Let's begin with an arginine. It sits on a loop of our target, a DUF1330 domain-containing protein from a Hyphomicrobiales bacterium, and offers a binder both a positive charge and a long, flexible stem. Nearby lie a helical face, a patch of strands and an acidic loop. Our binder is a nanobody, numbered sequentially along its chain rather than by an antibody scheme.

Here is the target: MPAIMIALNTINRENPEALAAYADGAMPLIKAAGGKLAGRYVYEETIVGGGFPDVVFTVEFPSAQIIKDLFNSEAYQALIPHRNKAFTSFNVCICNAP

And here is the starting nanobody: QVKLQESGGGLVQPGESLTLSCAVSVRIANVQKAGWYRQAPGKQREMVASITKSGRTKYLDSVKGRFTVSRDNTKNTVKLQMNSLKPEDTAIYYCNALAFRDLFLYDYWGQGTQVTVSS

Folding the sequences together gives this model.
Amino acid sequence: MPAIMIALNTINRENPEALAAYADGAMPLIKAAGGKLAGRYVYEETIVGGGFPDVVFTVEFPSAQIIKDLFNSEAYQALIPHRNKAFTSFNVCICNAP
Amino acid sequence: QVKLQESGGGLVQPGESLTLSCAVSVRIANVQKAGWYRQAPGKQREMVASITKSGRTKYLDSVKGRFTVSRDNTKNTVKLQMNSLKPEDTAIYYCNALAFRDLFLYDYWGQGTQVTVSS
């Protein structure tokens, strides 16, 4: 059953090099796992509440287990130091496909 | 890679106007958000004006009504019209753009242009 990965990110504007390092490592892993971009949404304005991310991605994968295996893989885990520098907030969850 | 190059800075007297221009190396219509930041000596960089892909603008409170941000898709530029300039507007002004390179949204900056308003 296909699953949707939702990523909610806020960019660390003081470390753009880390974003490039993270992205260069993460993109091949996402692609190899069969991830396909389903949507990208850039924050524009708050209506209610606060603390919204800069960007929300939705990426479809062949299964939820593939998403879990990707994030638990040694190759992905090696990117976490770059990720921690690249974003001030980084949240990922799995959602049902409609 | 998105490249940004500012122009139009200079020395002016209070009450005068300047137009800053930022040449963008990619189609400006494909940039998610563009704008201008400034940094005065000893202060943190602050947002002055921004314009989104949809055309929605935002301004620093102290410049509202005096500054206008716009983009020109034909000339591939972002402009800042600065009217009624005050000494407190003295700063280095930086063009900024948010654009996707791949899945991720990247933050690009120009080198800055000096605006000096004499007292």

Every structure and outcome we discuss is a computed prediction, and none comes from an experiment.

Our arginine is the target's Arg13, initially met by the binder's Tyr37, Asn96, Asp107 and Trp109. The binder's CDR3 loop spreads across the helices and strands, while CDR2 faces the target's Glu44 and Glu45. Each trial mutates the running best, which for now is this starting design.

## Trial 1: L105Y

We first try L105Y in CDR3, and it scores level with the start. The leucine rests against the target's Ile11 and Val42, whereas tyrosine lies against Arg40, Val42 and Val55. The pose shifts, and the binder's Phe100 trades Val42 and Val55 for Leu37. Contacts seem to be reshuffled without net benefit, and we keep leucine.

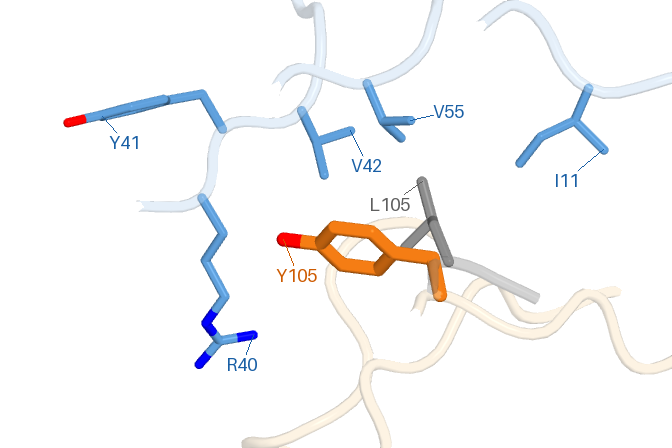
L105Y near the target's Ile11, Arg40 and Val42, with the old side chain gray, the new one orange and target residues blue. Each close-up shows one of several predicted models, with close polar atoms joined by dashes; a bond that most other predictions lack is treated as absent in the text.

## Trial 2: Q32E and L103D

With Q32E in CDR1 and L103D in CDR3, the nanobody is predicted to bind better. Position 32 touches the target's Val42 before and after. Position 103 gives up hydrophobic contact with Met27 and Phe57, keeps Leu37 and forms a salt bridge with Arg40. The binder's Tyr106 also gains a hydrogen bond to the target's Asp24. The new charge pair is a plausible cause, though we cannot separate the mutations. Both enter the running best.

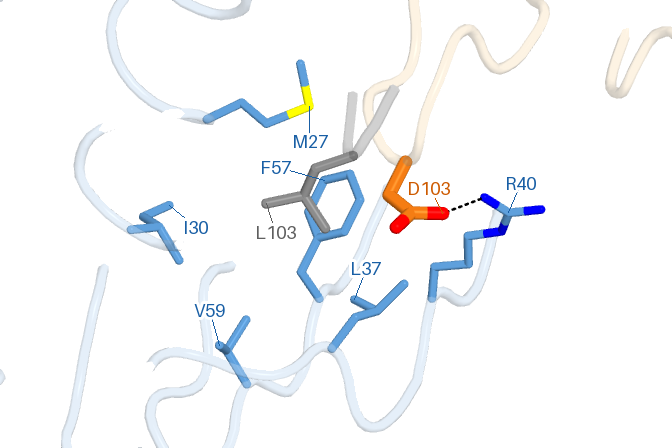
L103D among the target's Met27, Leu37, Arg40 and Phe57.

## Trial 3: L98P

Next comes L98P in CDR3, which is expected to hurt. Leucine leans on the target's Arg13, but proline hardly reaches it, and the binder's Leu105 loses the target's Ile11. Proline also restricts the backbone, which may disturb the loop. Leucine stays.

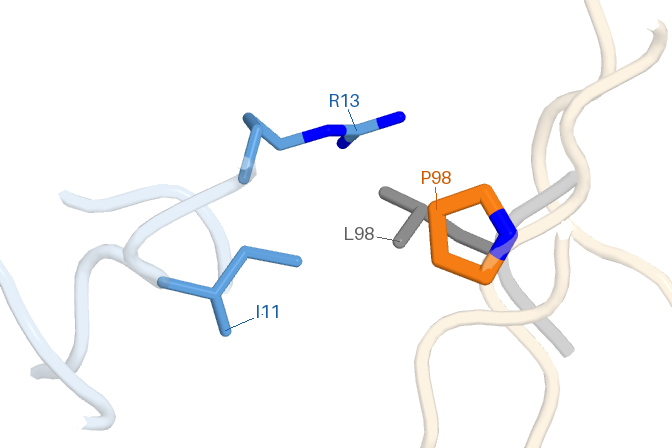
L98P beside the target's Ile11 and Arg13.

## Trial 4: D107V

D107V, near the end of CDR3, scores above the running best. The aspartate has a salt bridge with the target's Arg13 and touches Pro16. Valine instead nestles against Arg13 and Leu19, while the framework's Trp109 gains a hydrogen bond to the backbone of Arg13. So giving up a salt bridge can pay, here perhaps because a nonpolar side chain suits these largely hydrophobic surroundings. We carry valine forward.

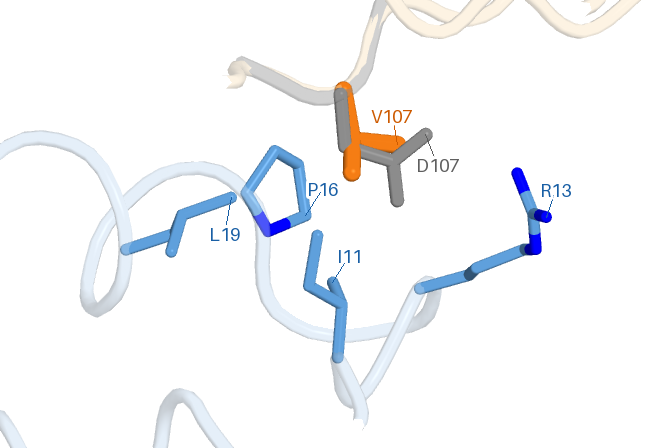
D107V with the target's Ile11, Arg13, Pro16 and Leu19.

## Trial 5: N96S, D103P and V107L

Now we combine N96S, D103P and V107L in CDR3, and the result is predicted to bind worse. Serine loses the hydrogen bond that Asn96 makes to the target's Arg13. Proline at 103 touches Met27 and has a backbone hydrogen bond to Arg40, but no salt bridge. Leucine at 107 keeps Arg13 while exchanging Leu19 for Pro16. Any of these could contribute, and none is kept.

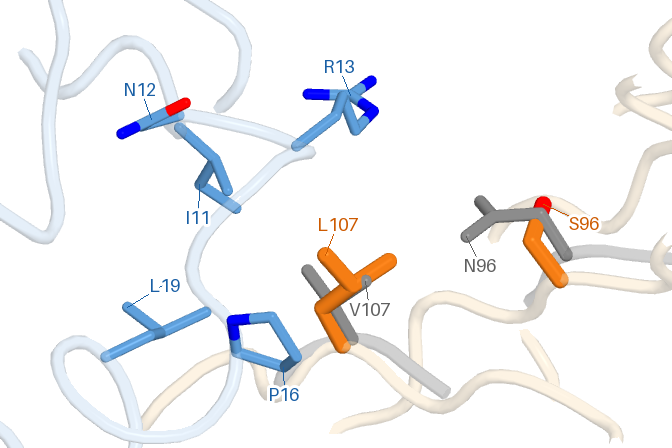
V107L and N96S around the target's Arg13, Pro16 and Leu19.

## Trial 6: R56Y

In CDR2, R56Y makes no appreciable difference to predicted binding. Arginine forms salt bridges with the target's Glu44 and Glu45, and tyrosine simply lies against both. Perhaps the ring's contact is worth about as much as those charge pairs. Arginine remains for now.

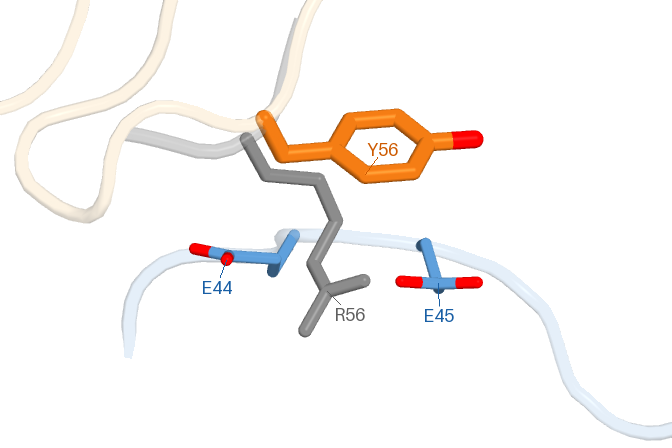
R56Y facing the target's Glu44 and Glu45.

## Trial 7: R56Y, L98D and F104D

Together, R56Y in CDR2 and L98D and F104D in CDR3 are expected to help. Tyr56 again replaces salt bridges with ring contact. Asp98 turns a nonpolar contact with the target's Arg13 into a salt bridge. Asp104 keeps Ala23 and Met27 but abandons the phenylalanine's contacts with Leu19, Phe57 and Phe87. Next door, the binder's Asp103 gains Met27 and a salt bridge with Lys31.

Since R56Y alone is neutral, the gain probably comes from one or both new aspartates, with the added charge pairs perhaps outweighing the lost hydrophobic contact. All three mutations join the running best.

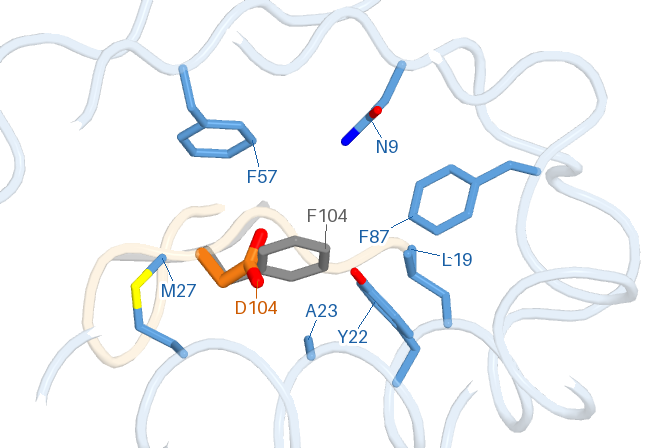
F104D amid the target's Leu19, Ala23, Met27, Phe57 and Phe87.

## Trial 8: S54W

S54W, in CDR2, scores below the running best. Serine makes a hydrogen bond to the target's Glu44, which the much larger tryptophan only grazes. Losing that bond is the likely cost, so we keep serine.

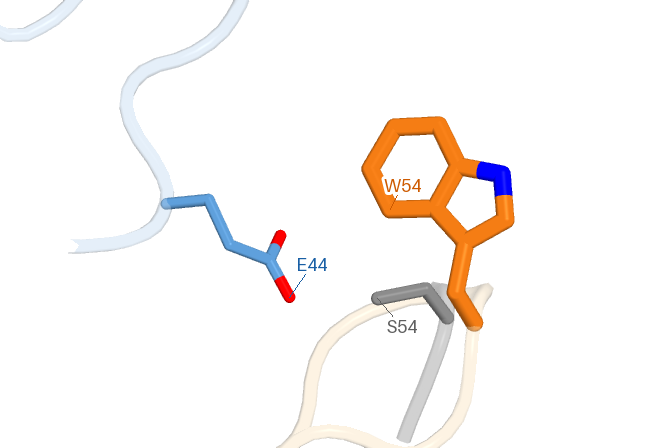
S54W next to the target's Glu44.

## Trial 9: S54Y

At the same position, S54Y is predicted to bind worse. Tyrosine has a hydroxyl too, yet it fails to reproduce serine's bond and scarcely meets the target's Glu44. This suggests that the hydroxyl needs to sit close to the backbone. Serine stays.

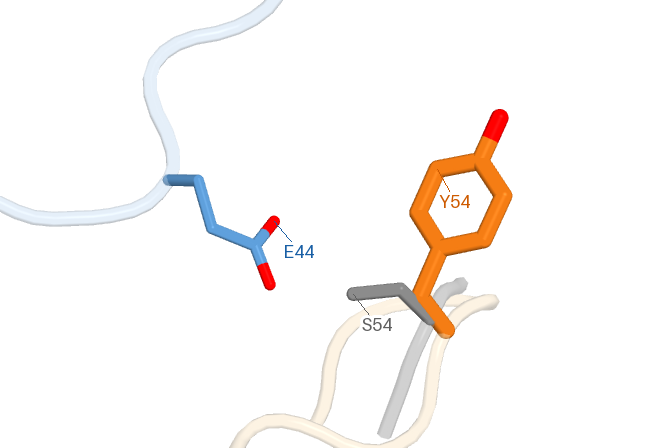
S54Y alongside the target's Glu44.

## Trial 10: Y56R

Y56R restores the original CDR2 residue and scores about the same as the running best. Tyrosine's contact with the target's Glu44 and Glu45 gives way to a salt bridge with Glu45. This supports the idea that position 56 adds little to the gain in trial 7. We retain tyrosine.

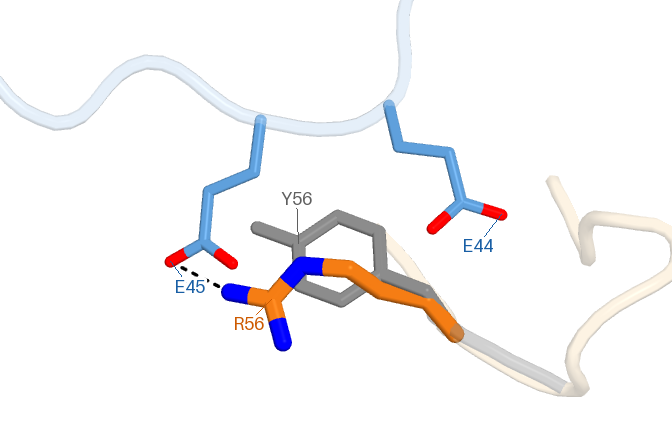
Y56R opposite the target's Glu44 and Glu45.

## Trial 11: F100D and Y106H

Pairing F100D with Y106H in CDR3 is expected to hurt. Phe100 covers the target's Arg40, Val42 and Phe57, while aspartate offers only a salt bridge with Arg40. Meanwhile the binder's Asp103 loses its bridges to Arg40 and Lys31, so the aspartates may be competing. His106 moves toward the target's Pro16 and Leu19, losing tyrosine's hydrogen bond to Asp24. Either mutation could be responsible, and we drop both.

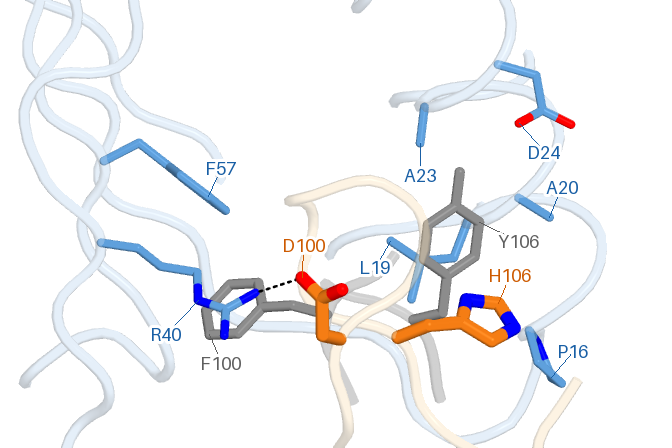
Y106H and F100D with the target's Ala20, Asp24, Arg40 and Phe57.

## Trial 12: R101G, D102G and V107S

The CDR3 variant carrying R101G, D102G and V107S scores far below the running best. It has no reliably modelled pose, so we can only say what is removed. Arg101 pairs with the target's Asp24, Asp102 just brushes Met27 and Lys31, and Val107 sits against Ile11 and Leu19. Adjacent glycines may also loosen the loop. We keep none of these mutations.

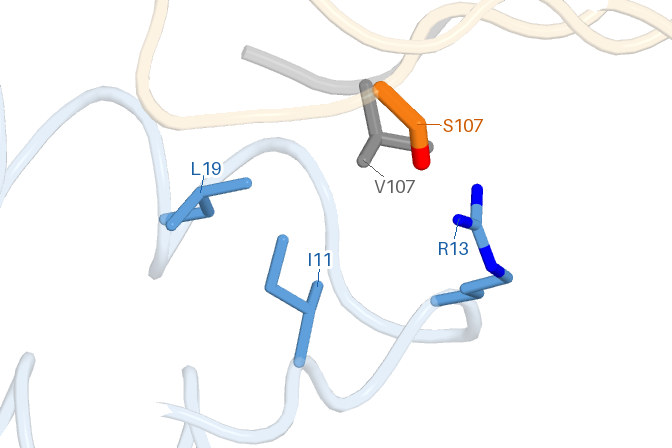
V107S, laid onto the earlier design's pose, near the target's Ile11, Arg13 and Leu19.

## Trial 13: R101I and Y106E

With R101I and Y106E in CDR3, the design is predicted to bind far worse. Isoleucine loses the salt bridge to the target's Asp24 and finds no lasting partner. Glu106 replaces a hydrogen bond to that same aspartate with a nearby negative charge. The binder's Asp103 also loses the target's Met27 and Lys31. Attraction at Asp24 apparently turns into repulsion, and the pair is discarded.

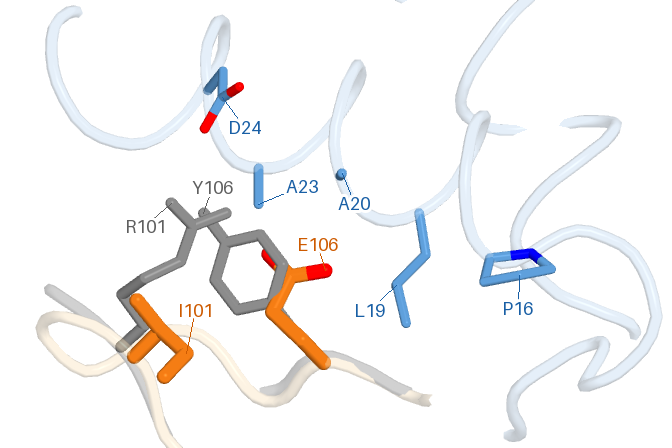
Y106E and R101I near the target's Ala20, Ala23 and Asp24.

## Trial 14: T52D, D98Q and R101E

T52D in CDR2, with D98Q and R101E in CDR3, is expected to hurt greatly. No dependable pose emerges. In the running best, Thr52 hydrogen-bonds to the target's Glu44, Asp98 pairs with Arg13, and Arg101 pairs with Asp24. The mutations would set acids against acids at 52 and 101 and remove the charge at 98, which could explain the result. The running best stands.

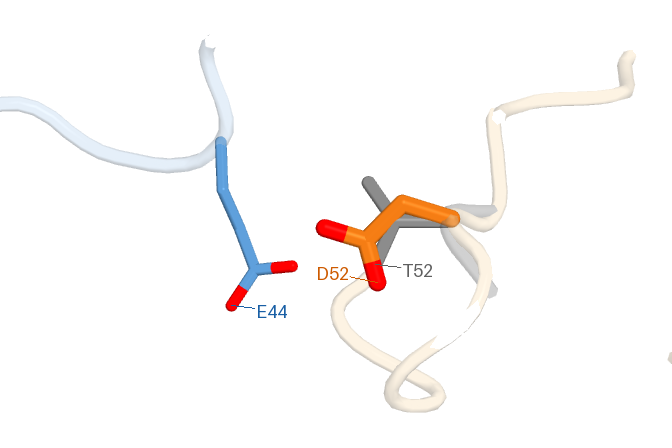
T52D, laid onto the earlier design's pose, beside the target's Glu44.

## Trial 15: V107A

Back in CDR3, V107A scores below the running best. Valine reaches the target's Ile11 and Leu19, but alanine only skims them, and the binder's Leu105 loses Ile11 too. Being nonpolar seems insufficient without some bulk, so valine stays.

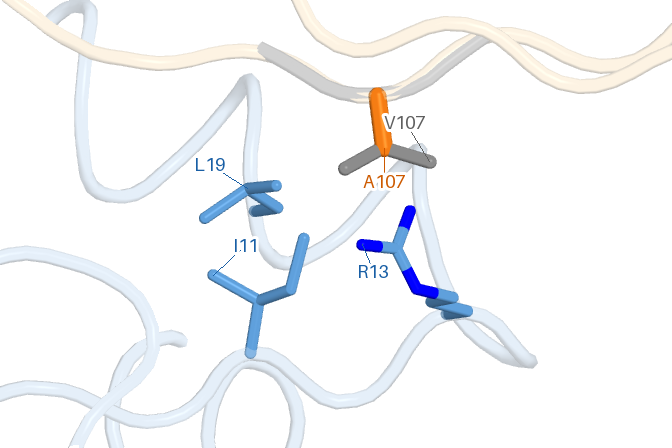
V107A with the target's Ile11, Arg13 and Leu19.

## Trial 16: Y56F

Y56F, in CDR2, leaves predicted binding essentially unchanged. Phenylalanine lies against the target's Glu44 and Glu45 just as tyrosine does, suggesting that the hydroxyl contributes little. We keep tyrosine.

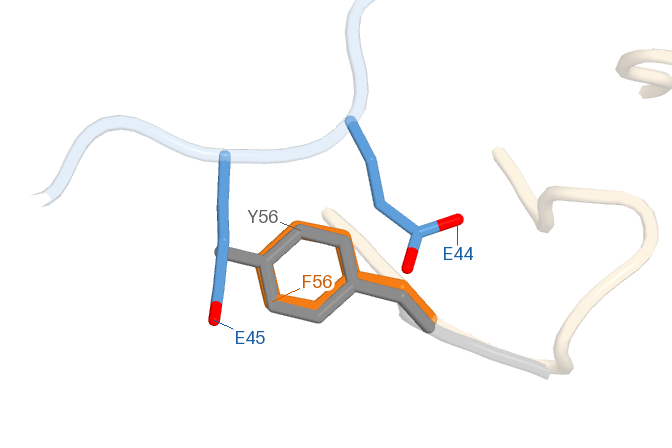
Y56F by the target's Glu44 and Glu45.

## What this target wants

The overall best is the design from trial 7, carrying Q32E, R56Y, L98D, L103D, F104D and D107V. It is predicted to bind far better than the start, with a confidently modelled interface.

Here is its sequence: QVKLQESGGGLVQPGESLTLSCAVSVRIANVEKAGWYRQAPGKQREMVASITKSGYTKYLDSVKGRFTVSRDNTKNTVKLQMNSLKPEDTAIYYCNADAFRDDDLYVYWGQGTQVTVSS

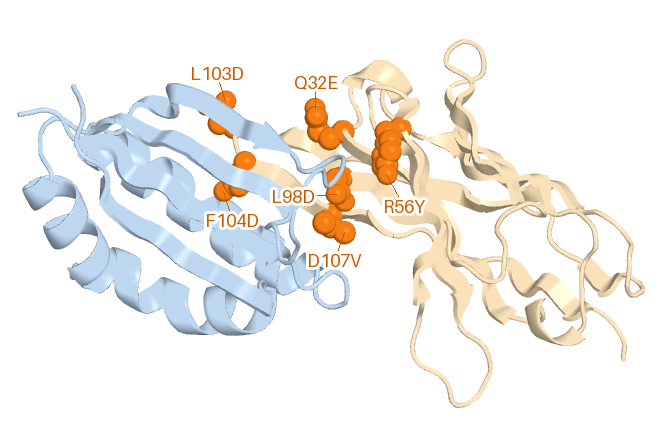
The whole final complex, with the target pale blue, the binder pale orange and side chains that differ from the start as orange spheres.

The predictions favor surrounding the target's Arg13 with an acid at binder position 98, hydrogen bonds from Tyr37 and Asn96, and the ring of Trp109. Beside these, position 107 does better with valine, against the target's Ile11 and Leu19, than with aspartate or alanine.

Further along CDR3, they favor an acid at 103 between the target's Lys31 and Arg40, an aromatic ring at 100 over Val42 and Phe57, and Arg101 and Tyr106 facing Asp24. Those preferences are less certain, because each is tested alongside other mutations, although every variant lacking Arg101 scores far lower. Position 104 can do without its large ring, at least in combination with Asp98.

In CDR2, the models favor small hydroxyl side chains facing the target's Glu44, most clearly at 54, while 56 accepts arginine, tyrosine or phenylalanine. They argue against bulky aromatics at 54, proline at 98 and, more tentatively, new acids facing the target's Asp24 or Glu44.